# Mutating an antibody Fv against cytochrome c oxidase assembly factor 4-like

The target is mitochondrial cytochrome c oxidase assembly factor 4-like, from Percomorphaceae.

Target sequence: MASPSPHDRSRKDDEDDPVEQMISRTGCAELHYAVQDCMAEHQDWRVCQTQVQAFKDCMMNFQNRRKEQLKKQQVSTDSAAR

Starting Fv, numbered sequentially along each chain: VH: QVQLVQSGAEVKKPGSSVKVSCKASGGTFKHHILSWVRQAPGQGLEWMGWIIPIFYPLNYAQKFQGRVIITADESSNTAYMELNSLKSEDTAVYYCAKGLDPPSPTQLYPKRIVLDIWGQGTMVTVSS VL: DIVLTQTPLSLPVSLGDQASISCRSSQSLVSSKGNNYLHWYLQKPGQSPKLLIYKASNRASGVPDRFSGSGSGTDFTLKISRVEAEDLGVYFCSQSLDGLTATFGAGTKLELK

In silico complex, binder last:
Amino acid sequence: MASPSPHDRSRKDDEDDPVEQMISRTGCAELHYAVQDCMAEHQDWRVCQTQVQAFKDCMMNFQNRRKEQLKKQQVSTDSAAR
Amino acid sequence: QVQLVQSGAEVKKPGSSVKVSCKASGGTFKHHILSWVRQAPGQGLEWMGWIIPIFYPLNYAQKFQGRVIITADESSNTAYMELNSLKSEDTAVYYCAKGLDPPSPTQLYPKRIVLDIWGQGTMVTVSS
Amino acid sequence: DIVLTQTPLSLPVSLGDQASISCRSSQSLVSSKGNNYLHWYLQKPGQSPKLLIYKASNRASGVPDRFSGSGSGTDFTLKISRVEAEDLGVYFCSQSLDGLTATFGAGTKLELK
Repeated sequence: MASPSPHDRSRKDDEDDPVEQMISRTGCAELHYAVQDCMAEHQDWRVCQTQVQAFKDCMMNFQNRRKEQLKKQQVSTDSAAR
Repeated sequence: QVQLVQSGAEVKKPGSSVKVSCKASGGTFKHHILSWVRQAPGQGLEWMGWIIPIFYPLNYAQKFQGRVIITADESSNTAYMELNSLKSEDTAVYYCAKGLDPPSPTQLYPKRIVLDIWGQGTMVTVSS
Repeated sequence: DIVLTQTPLSLPVSLGDQASISCRSSQSLVSSKGNNYLHWYLQKPGQSPKLLIYKASNRASGVPDRFSGSGSGTDFTLKISRVEAEDLGVYFCSQSLDGLTATFGAGTKLELK
């Protein structure tokens, strides 16, 4: 783990990014940064396919876990409402 | 200039499912926010969910959780919306729409849902 | 849940009239950076919606300057300085403050008297 960080994530854009904030809570933030860095360097999605696929896989796994959690929450709510 | 072309009208029975396609031409939508919006006859617009096709983050409106599945196929530049357990109140025109372009290369997608380009709509009729 | 209330629901006009449509939000639509995430769409008869105004006051590409948006926080207005036949249809306001969801107003039908 190199320090200092190769990418400063404490700086804010001119506008907030709710989607990035959601991504940061998924455990996929570093993979998101890797896509951003690759695209900033190459500006060609074909060069960045490895980073894109890794981030995509991470996000798909998160969405599956969220779906499972929502199923459990819905079962608990139905029990309380009955 | 990006255009979104949707699949044709469908007539469905209650309890069945429908899968509507949305194909981009003249450009790409894969690193934009792509939304699905429906409109029941004579009614307003109802947002259903969005996806960023290239990375697969997505969000559904609470009303459709558990019934809607939004997917994308990068190789065909096509997105899909599947709605399960259809009811008569699901009779509507279903639109896909893409967001505005990102303002810079390091912003991989728009930060907000602002629906710039709309598909022509797909009528789904649910009746016995 | 953010609720958008449009008034009026129906607005009869004569061609050449000025028209004014209101959208009121149940919550402020101002982001931490001061932007108002309120947008306007026009749906002409038999057509898909089209973006007119984004972030309260910015005209989308190709939208005539007779359309203007104003307002901040919870109260927003769309004005048409001189209504033309091609302006008839249903106007929807929409919000995207949190960026993860969107909602629409019920619509305002602009129609000939």

All structures and changes in binding described here are computed, and none has been measured.

## H:p.Phe55Leu

The starting Fv is our first template; H: and L: mark its heavy and light chains, and unprefixed residues belong to the target. H:Phe55, in CDR-H2, rests against Val35, Trp45, Val52 and the target's own Phe55.

The leucine variant is predicted to keep its affinity, and the template stays. Leucine reaches only Phe55, while H:Pro57 picks up Val19 and H:Thr106 picks up Gln43. A smaller hydrophobic residue seems tolerable here.

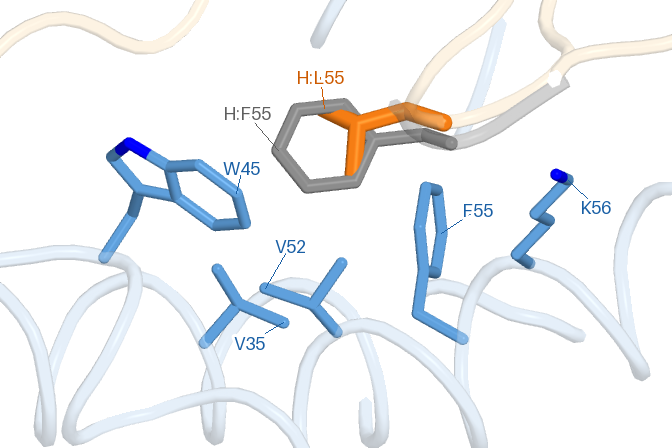
H:p.Phe55Leu beside Val35, Trp45, Val52 and Phe55, with the old side chain gray, the new one orange and target residues blue. Here and below, any dashes link polar atoms that lie close in one sampled model; the text goes by what most predictions agree on, which may be fewer bonds.

## H:p.His31Lys

H:His31, in CDR-H1, lies against Trp45.

Predicted affinity after this mutation is essentially unchanged, so we keep the template. Lysine only grazes Trp45, which suggests that the histidine contact contributes little.

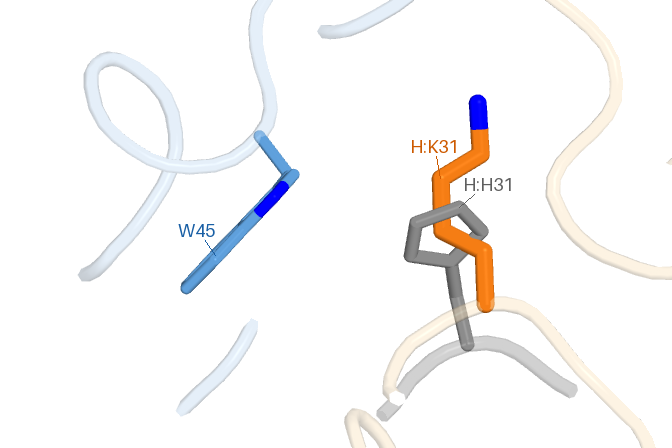
H:p.His31Lys beside Trp45.

## H:p.Phe55Trp and H:p.Leu108Asp

This mutant enlarges H:Phe55 and puts a charge at H:Leu108, a CDR-H3 residue touching Val35, Gln36, Met39 and Trp45.

There is reason to expect weaker binding, and the pair is dropped. Tryptophan retains only Phe55, aspartate finds no stable partner, and CDR-L1 loses hydrogen bonds to Glu15. A carboxylate is costly to bury in a greasy patch, making aspartate a plausible cause, though neither mutation is tested alone.

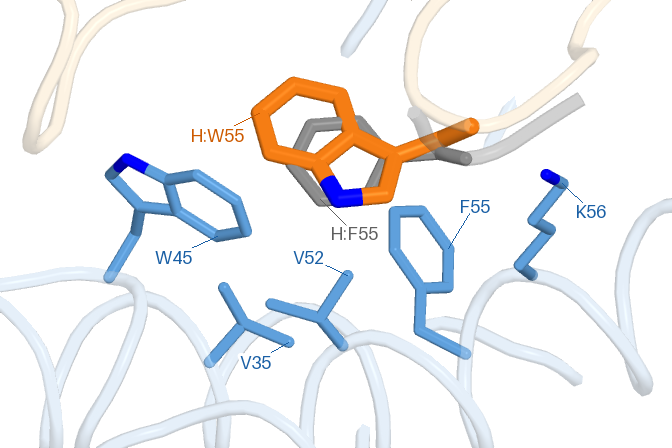
H:p.Phe55Trp with Val35, Trp45, Val52 and Phe55.

## H:p.Tyr109Trp

H:Tyr109, in CDR-H3, contacts the helical residues Val19, Ile23 and His32.

The tryptophan variant is predicted to gain affinity and becomes the template. It keeps those partners, extends to Phe55 and hydrogen-bonds to Asp17. The larger indole probably fills this hydrophobic site better while offering its NH to the neighboring acid, outweighing the contacts lost from H:Tyr56 to Lys56 and from H:Leu108 to Met39.

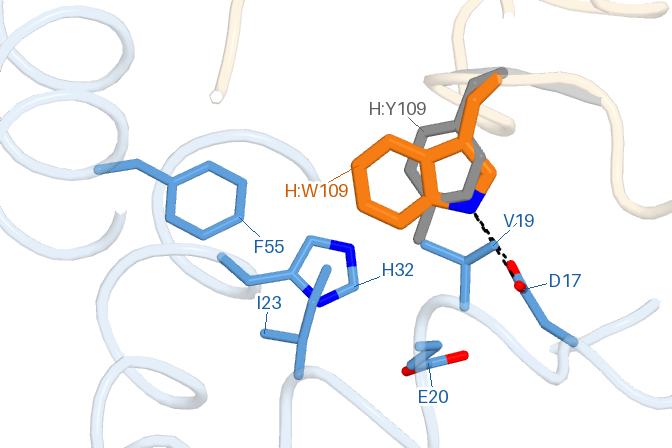
H:p.Tyr109Trp among Asp17, Val19, Ile23, His32 and Phe55.

## L:p.Lys33His

L:Lys33, in CDR-L1, lies along Asp14 and Glu15.

Predicted affinity after the mutation is sharply reduced, and the template stands. Histidine hydrogen-bonds to Asp13, but H:Trp109 loses its bond to Asp17 and H:Leu108 leaves Trp45. Despite new framework contacts at Arg66, the exchange looks poor, perhaps because a mostly neutral histidine suits this acidic stretch less than a long, positive lysine.

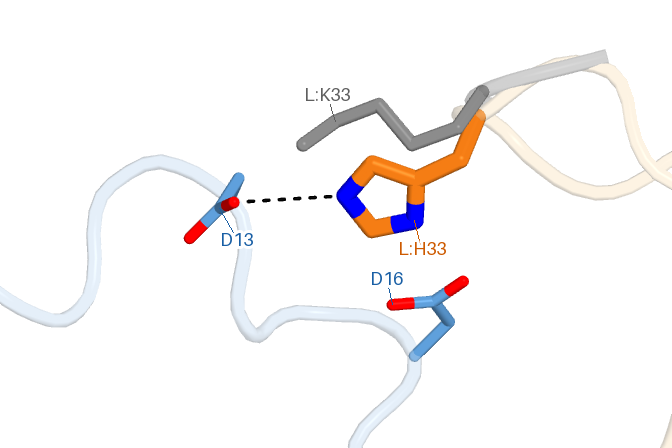
L:p.Lys33His near Asp13 and Asp16, with the old binder superimposed on the new pose.

## H:p.Pro57Ile

In the current template, H:Pro57 of CDR-H2 touches Val19 and Ile23.

We can expect isoleucine to make binding stronger, and this mutant becomes the template. It keeps Ile23 and trades Val19 for Phe55 and Met59. Its branched side chain likely reaches hydrophobic surface that the compact proline ring cannot.

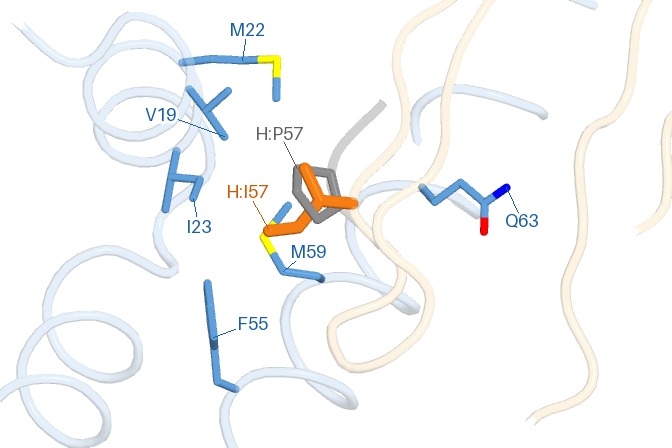
H:p.Pro57Ile with Val19, Ile23, Phe55 and Met59.

## H:p.His31Tyr

We return to H:His31, which still lies against Trp45.

The tyrosine variant is predicted to lose affinity and is set aside. Tyrosine keeps the Trp45 contact, so local packing does not explain the result. The cost may lie farther away, where H:Arg112 loses its salt bridges to Glu15 and Asp16.

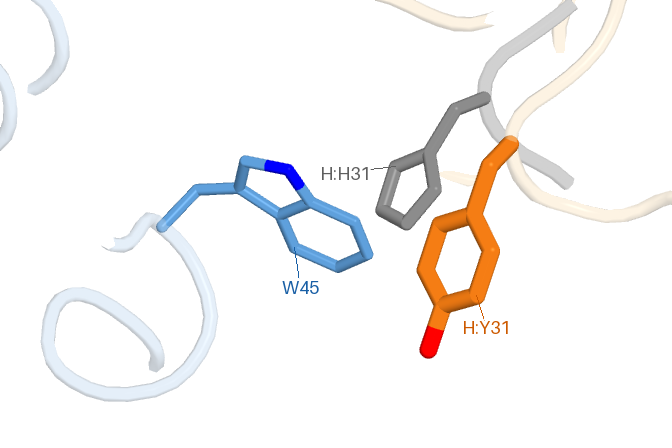
H:p.His31Tyr beside Trp45.

## H:p.Pro103Ala

H:Pro103, in CDR-H3, has no consistent contact with the target.

Computed affinity with alanine is about the same, and the template stays. Alanine makes no lasting contact either, and the loop apparently manages without proline's rigidity here.

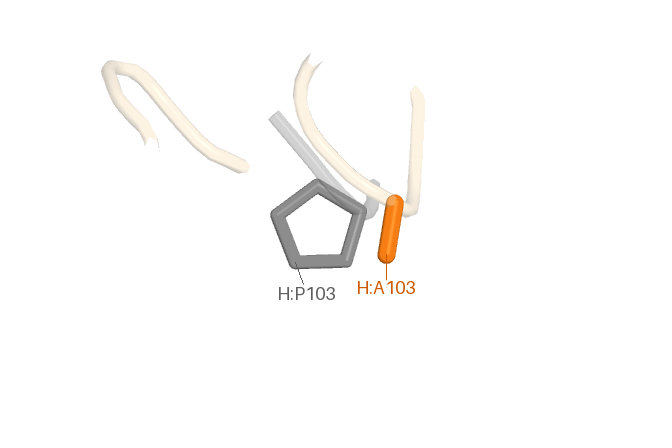
H:p.Pro103Ala, with no target residue near enough to draw.

## H:p.Ile57Leu

H:Ile57, which contacts Ile23, Phe55 and Met59, is exchanged for its isomer.

There is reason to expect that leucine weakens binding, so isoleucine stays. Only the Met59 contact survives. The two residues are equally large, so shape is the likely explanation: branching next to the backbone seems to place isoleucine against Ile23 and Phe55.

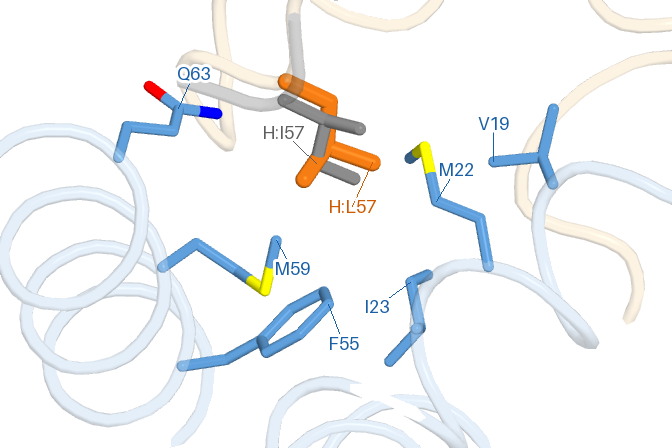
H:p.Ile57Leu with Ile23, Phe55 and Met59.

## H:p.Leu58Met

H:Leu58, in CDR-H2, leans on Gln63.

The methionine variant is predicted to lose affinity and is not kept. It still touches Gln63, while H:Arg112 loses its salt bridge to Asp16. A more flexible side chain with no new partner may be a poor bargain, though the local contacts offer no clear explanation.

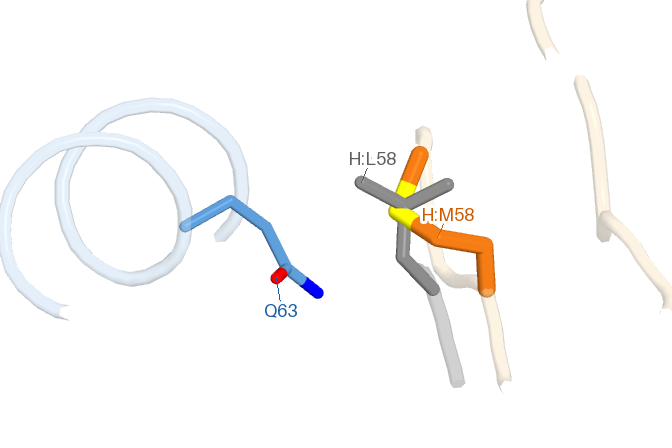
H:p.Leu58Met beside Gln63.

## L:p.Ser31Arg

L:Ser31, in CDR-L1, hydrogen-bonds to Glu15.

Predicted affinity after the change to arginine is reduced, and we keep the template. Arginine forms a salt bridge with Asp16, but the serine's bond goes and H:Lys111 loses contact with Glu15. The bulky side chain may disturb this region; a complementary charge is evidently not enough.

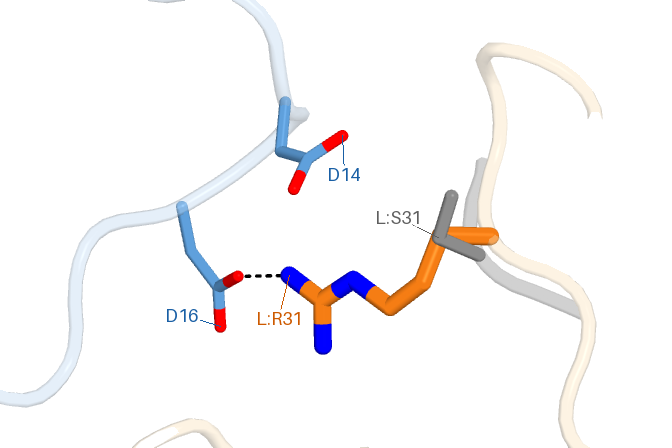
L:p.Ser31Arg near Asp14 and Asp16, with the old binder superimposed on the new pose.

## H:p.His31Tyr and L:p.Gly99Ile

Tyrosine again replaces H:His31 beside Trp45, now together with isoleucine at L:Gly99, a CDR-L3 residue that only brushes Pro18 and Val19.

The pair is expected to make binding neither stronger nor weaker, so the template stays. Tyrosine keeps Trp45, isoleucine settles against Val19, and H:Arg112 again loses its salt bridge to Glu15. Since tyrosine alone is unfavorable, the added hydrophobic contact may be compensating for it.

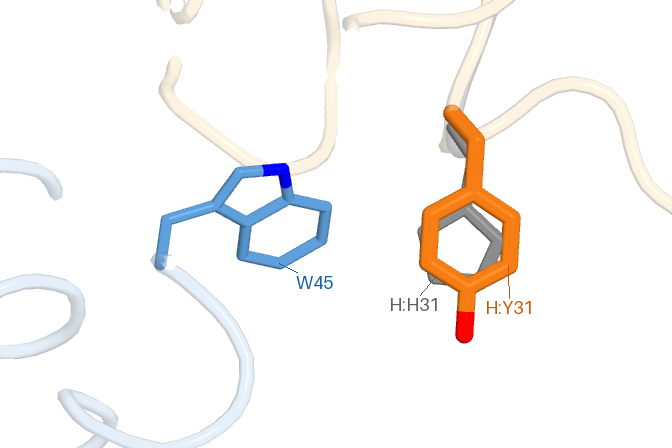
H:p.His31Tyr beside Trp45, with the old binder superimposed on the new pose.

## H:p.Leu58Val and L:p.Ser31Asp

This mutant shortens H:Leu58, next to Gln63, and places an acid at L:Ser31, the hydrogen-bond partner of Glu15.

The double variant is predicted to gain affinity, and both mutations enter the template. Valine keeps Gln63, whereas aspartate has no stable target contact. Framework residue H:Tyr60 and the backbone of H:Gln65 now hydrogen-bond to Arg66, while H:Ile54 loses Val52 and H:Phe55 loses Val35.

A small shift toward Arg66 may explain the gain, but we cannot assign it to either mutation. Notice that the serine's bond to Glu15 is dispensable here, so its loss alone is unlikely to explain the arginine result.

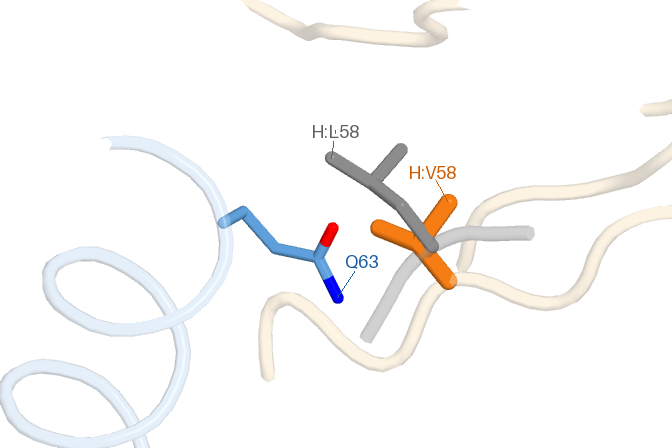
H:p.Leu58Val beside Gln63.

## H:p.Tyr56Asp

H:Tyr56, in CDR-H2, now spreads across Met59, Met60 and Gln63.

Predicted affinity with aspartate is greatly reduced, and tyrosine stays. Aspartate hardly reaches Lys56, and the binder shifts, separating H:Val58 from Gln63 and H:Tyr60 from Arg66. The ring probably anchors this side of the interface by covering the methionines, which a short, charged side chain cannot do.

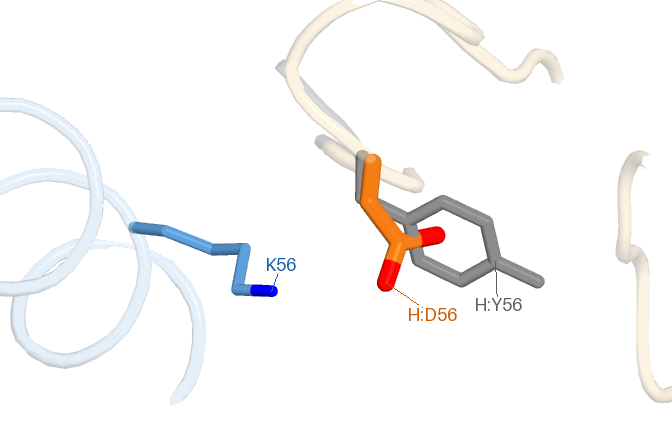
H:p.Tyr56Asp near Lys56.

## H:p.Ser104Phe

H:Ser104, in CDR-H3, makes a hydrogen bond with Trp45 that involves the backbone.

There is reason to expect weaker binding with phenylalanine, so it is dropped. The ring lies against Trp45 and Arg46, but the hydrogen bond disappears, as does the salt bridge from H:Glu82 to Lys71. A small residue may be what lets this loop approach at the proper angle.

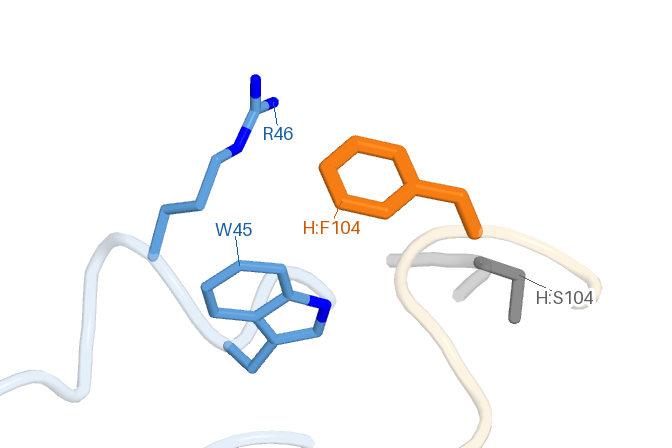
H:p.Ser104Phe with Trp45 and Arg46.

## H:p.Phe55Tyr and H:p.Pro105Val

H:Phe55 now contacts Trp45 and Val52. H:Pro105, in CDR-H3, touches Asp44 and shares a backbone-to-backbone hydrogen bond with Trp45.

This variant is predicted to keep roughly the same affinity, and the template stays. Tyrosine contacts Val52 and Phe55, while valine turns to Met39, and both let go of Trp45. Gains and losses appear to balance, although each mutation could be masking the other's effect.

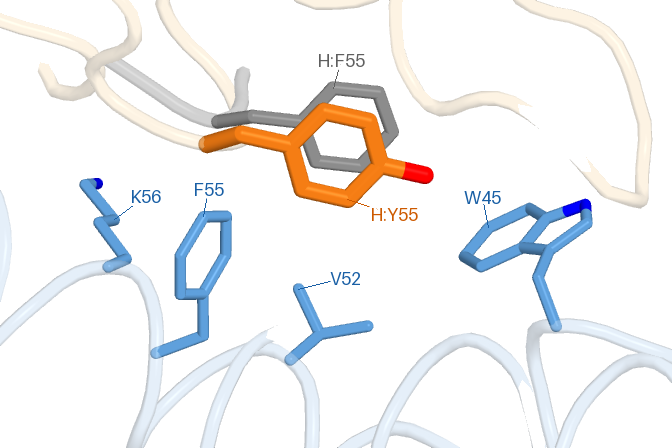
H:p.Phe55Tyr with Trp45, Val52 and Phe55.

## H:p.Lys111Arg and L:p.Asp98Asn

H:Lys111, in CDR-H3, forms a salt bridge with Asp17, and L:Asp98, in CDR-L3, rests against Pro18.

Predicted affinity after both mutations is essentially unchanged, and neither is kept. Arginine preserves the salt bridge and asparagine the Pro18 contact, probably because the first retains the charge and the second the shape.

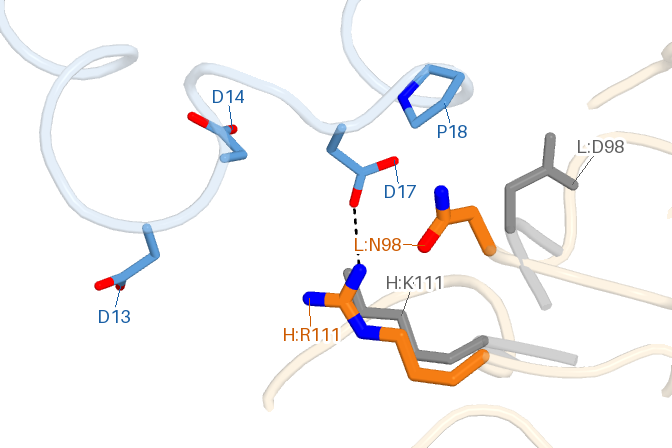
H:p.Lys111Arg and L:p.Asp98Asn near Asp17 and Pro18.

## The resulting design

The best design carries H:p.Tyr109Trp, H:p.Pro57Ile, H:p.Leu58Val and L:p.Ser31Asp. It is predicted to bind far better than the starting Fv, and its interface is modelled with confidence.

Final sequence: VH: QVQLVQSGAEVKKPGSSVKVSCKASGGTFKHHILSWVRQAPGQGLEWMGWIIPIFYIVNYAQKFQGRVIITADESSNTAYMELNSLKSEDTAVYYCAKGLDPPSPTQLWPKRIVLDIWGQGTMVTVSS VL: DIVLTQTPLSLPVSLGDQASISCRSSQSLVDSKGNNYLHWYLQKPGQSPKLLIYKASNRASGVPDRFSGSGSGTDFTLKISRVEAEDLGVYFCSQSLDGLTATFGAGTKLELK

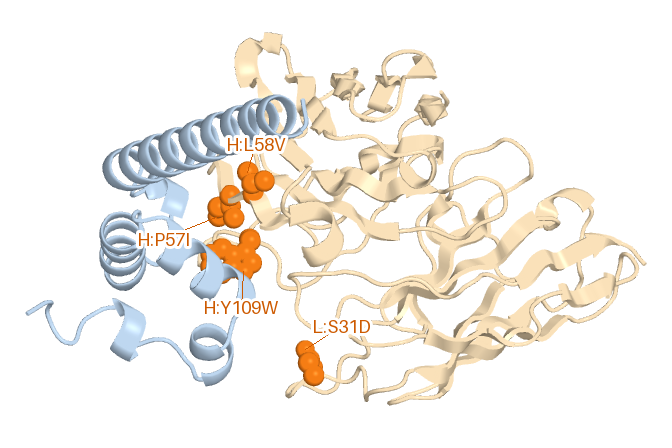
The final complex, with the target pale blue, the binder pale orange and the mutated side chains as orange spheres.

## What this target wants from a binder

The predictions favor well-fitted hydrophobic side chains from CDR-H2 and CDR-H3 against the target's helices. They prefer tryptophan at H:109, covering Val19, Ile23 and His32 while bonding to Asp17, and isoleucine at H:57, reaching Phe55. H:Tyr56 should keep its ring over Met59 and Met60, and H:108 is probably best left hydrophobic beside Val35, Met39 and Trp45. H:55 appears more forgiving, accepting leucine and, in a double mutant, tyrosine.

Around this core, the models favor a small residue at H:104 near Trp45, lysine at L:33, and a positive charge at H:111 facing Asp17. Valine at H:58 and aspartate at L:31 are supported only as a pair. The heavy framework adds hydrogen bonds to Arg66 and salt bridges to Lys56 and Lys71.

The predictions argue against acids on the hydrophobic patches, leucine at H:57, methionine at H:58, histidine at L:33 and tyrosine alone at H:31. They also discourage phenylalanine at H:104 and arginine at L:31, where an attractive new contact comes with losses elsewhere.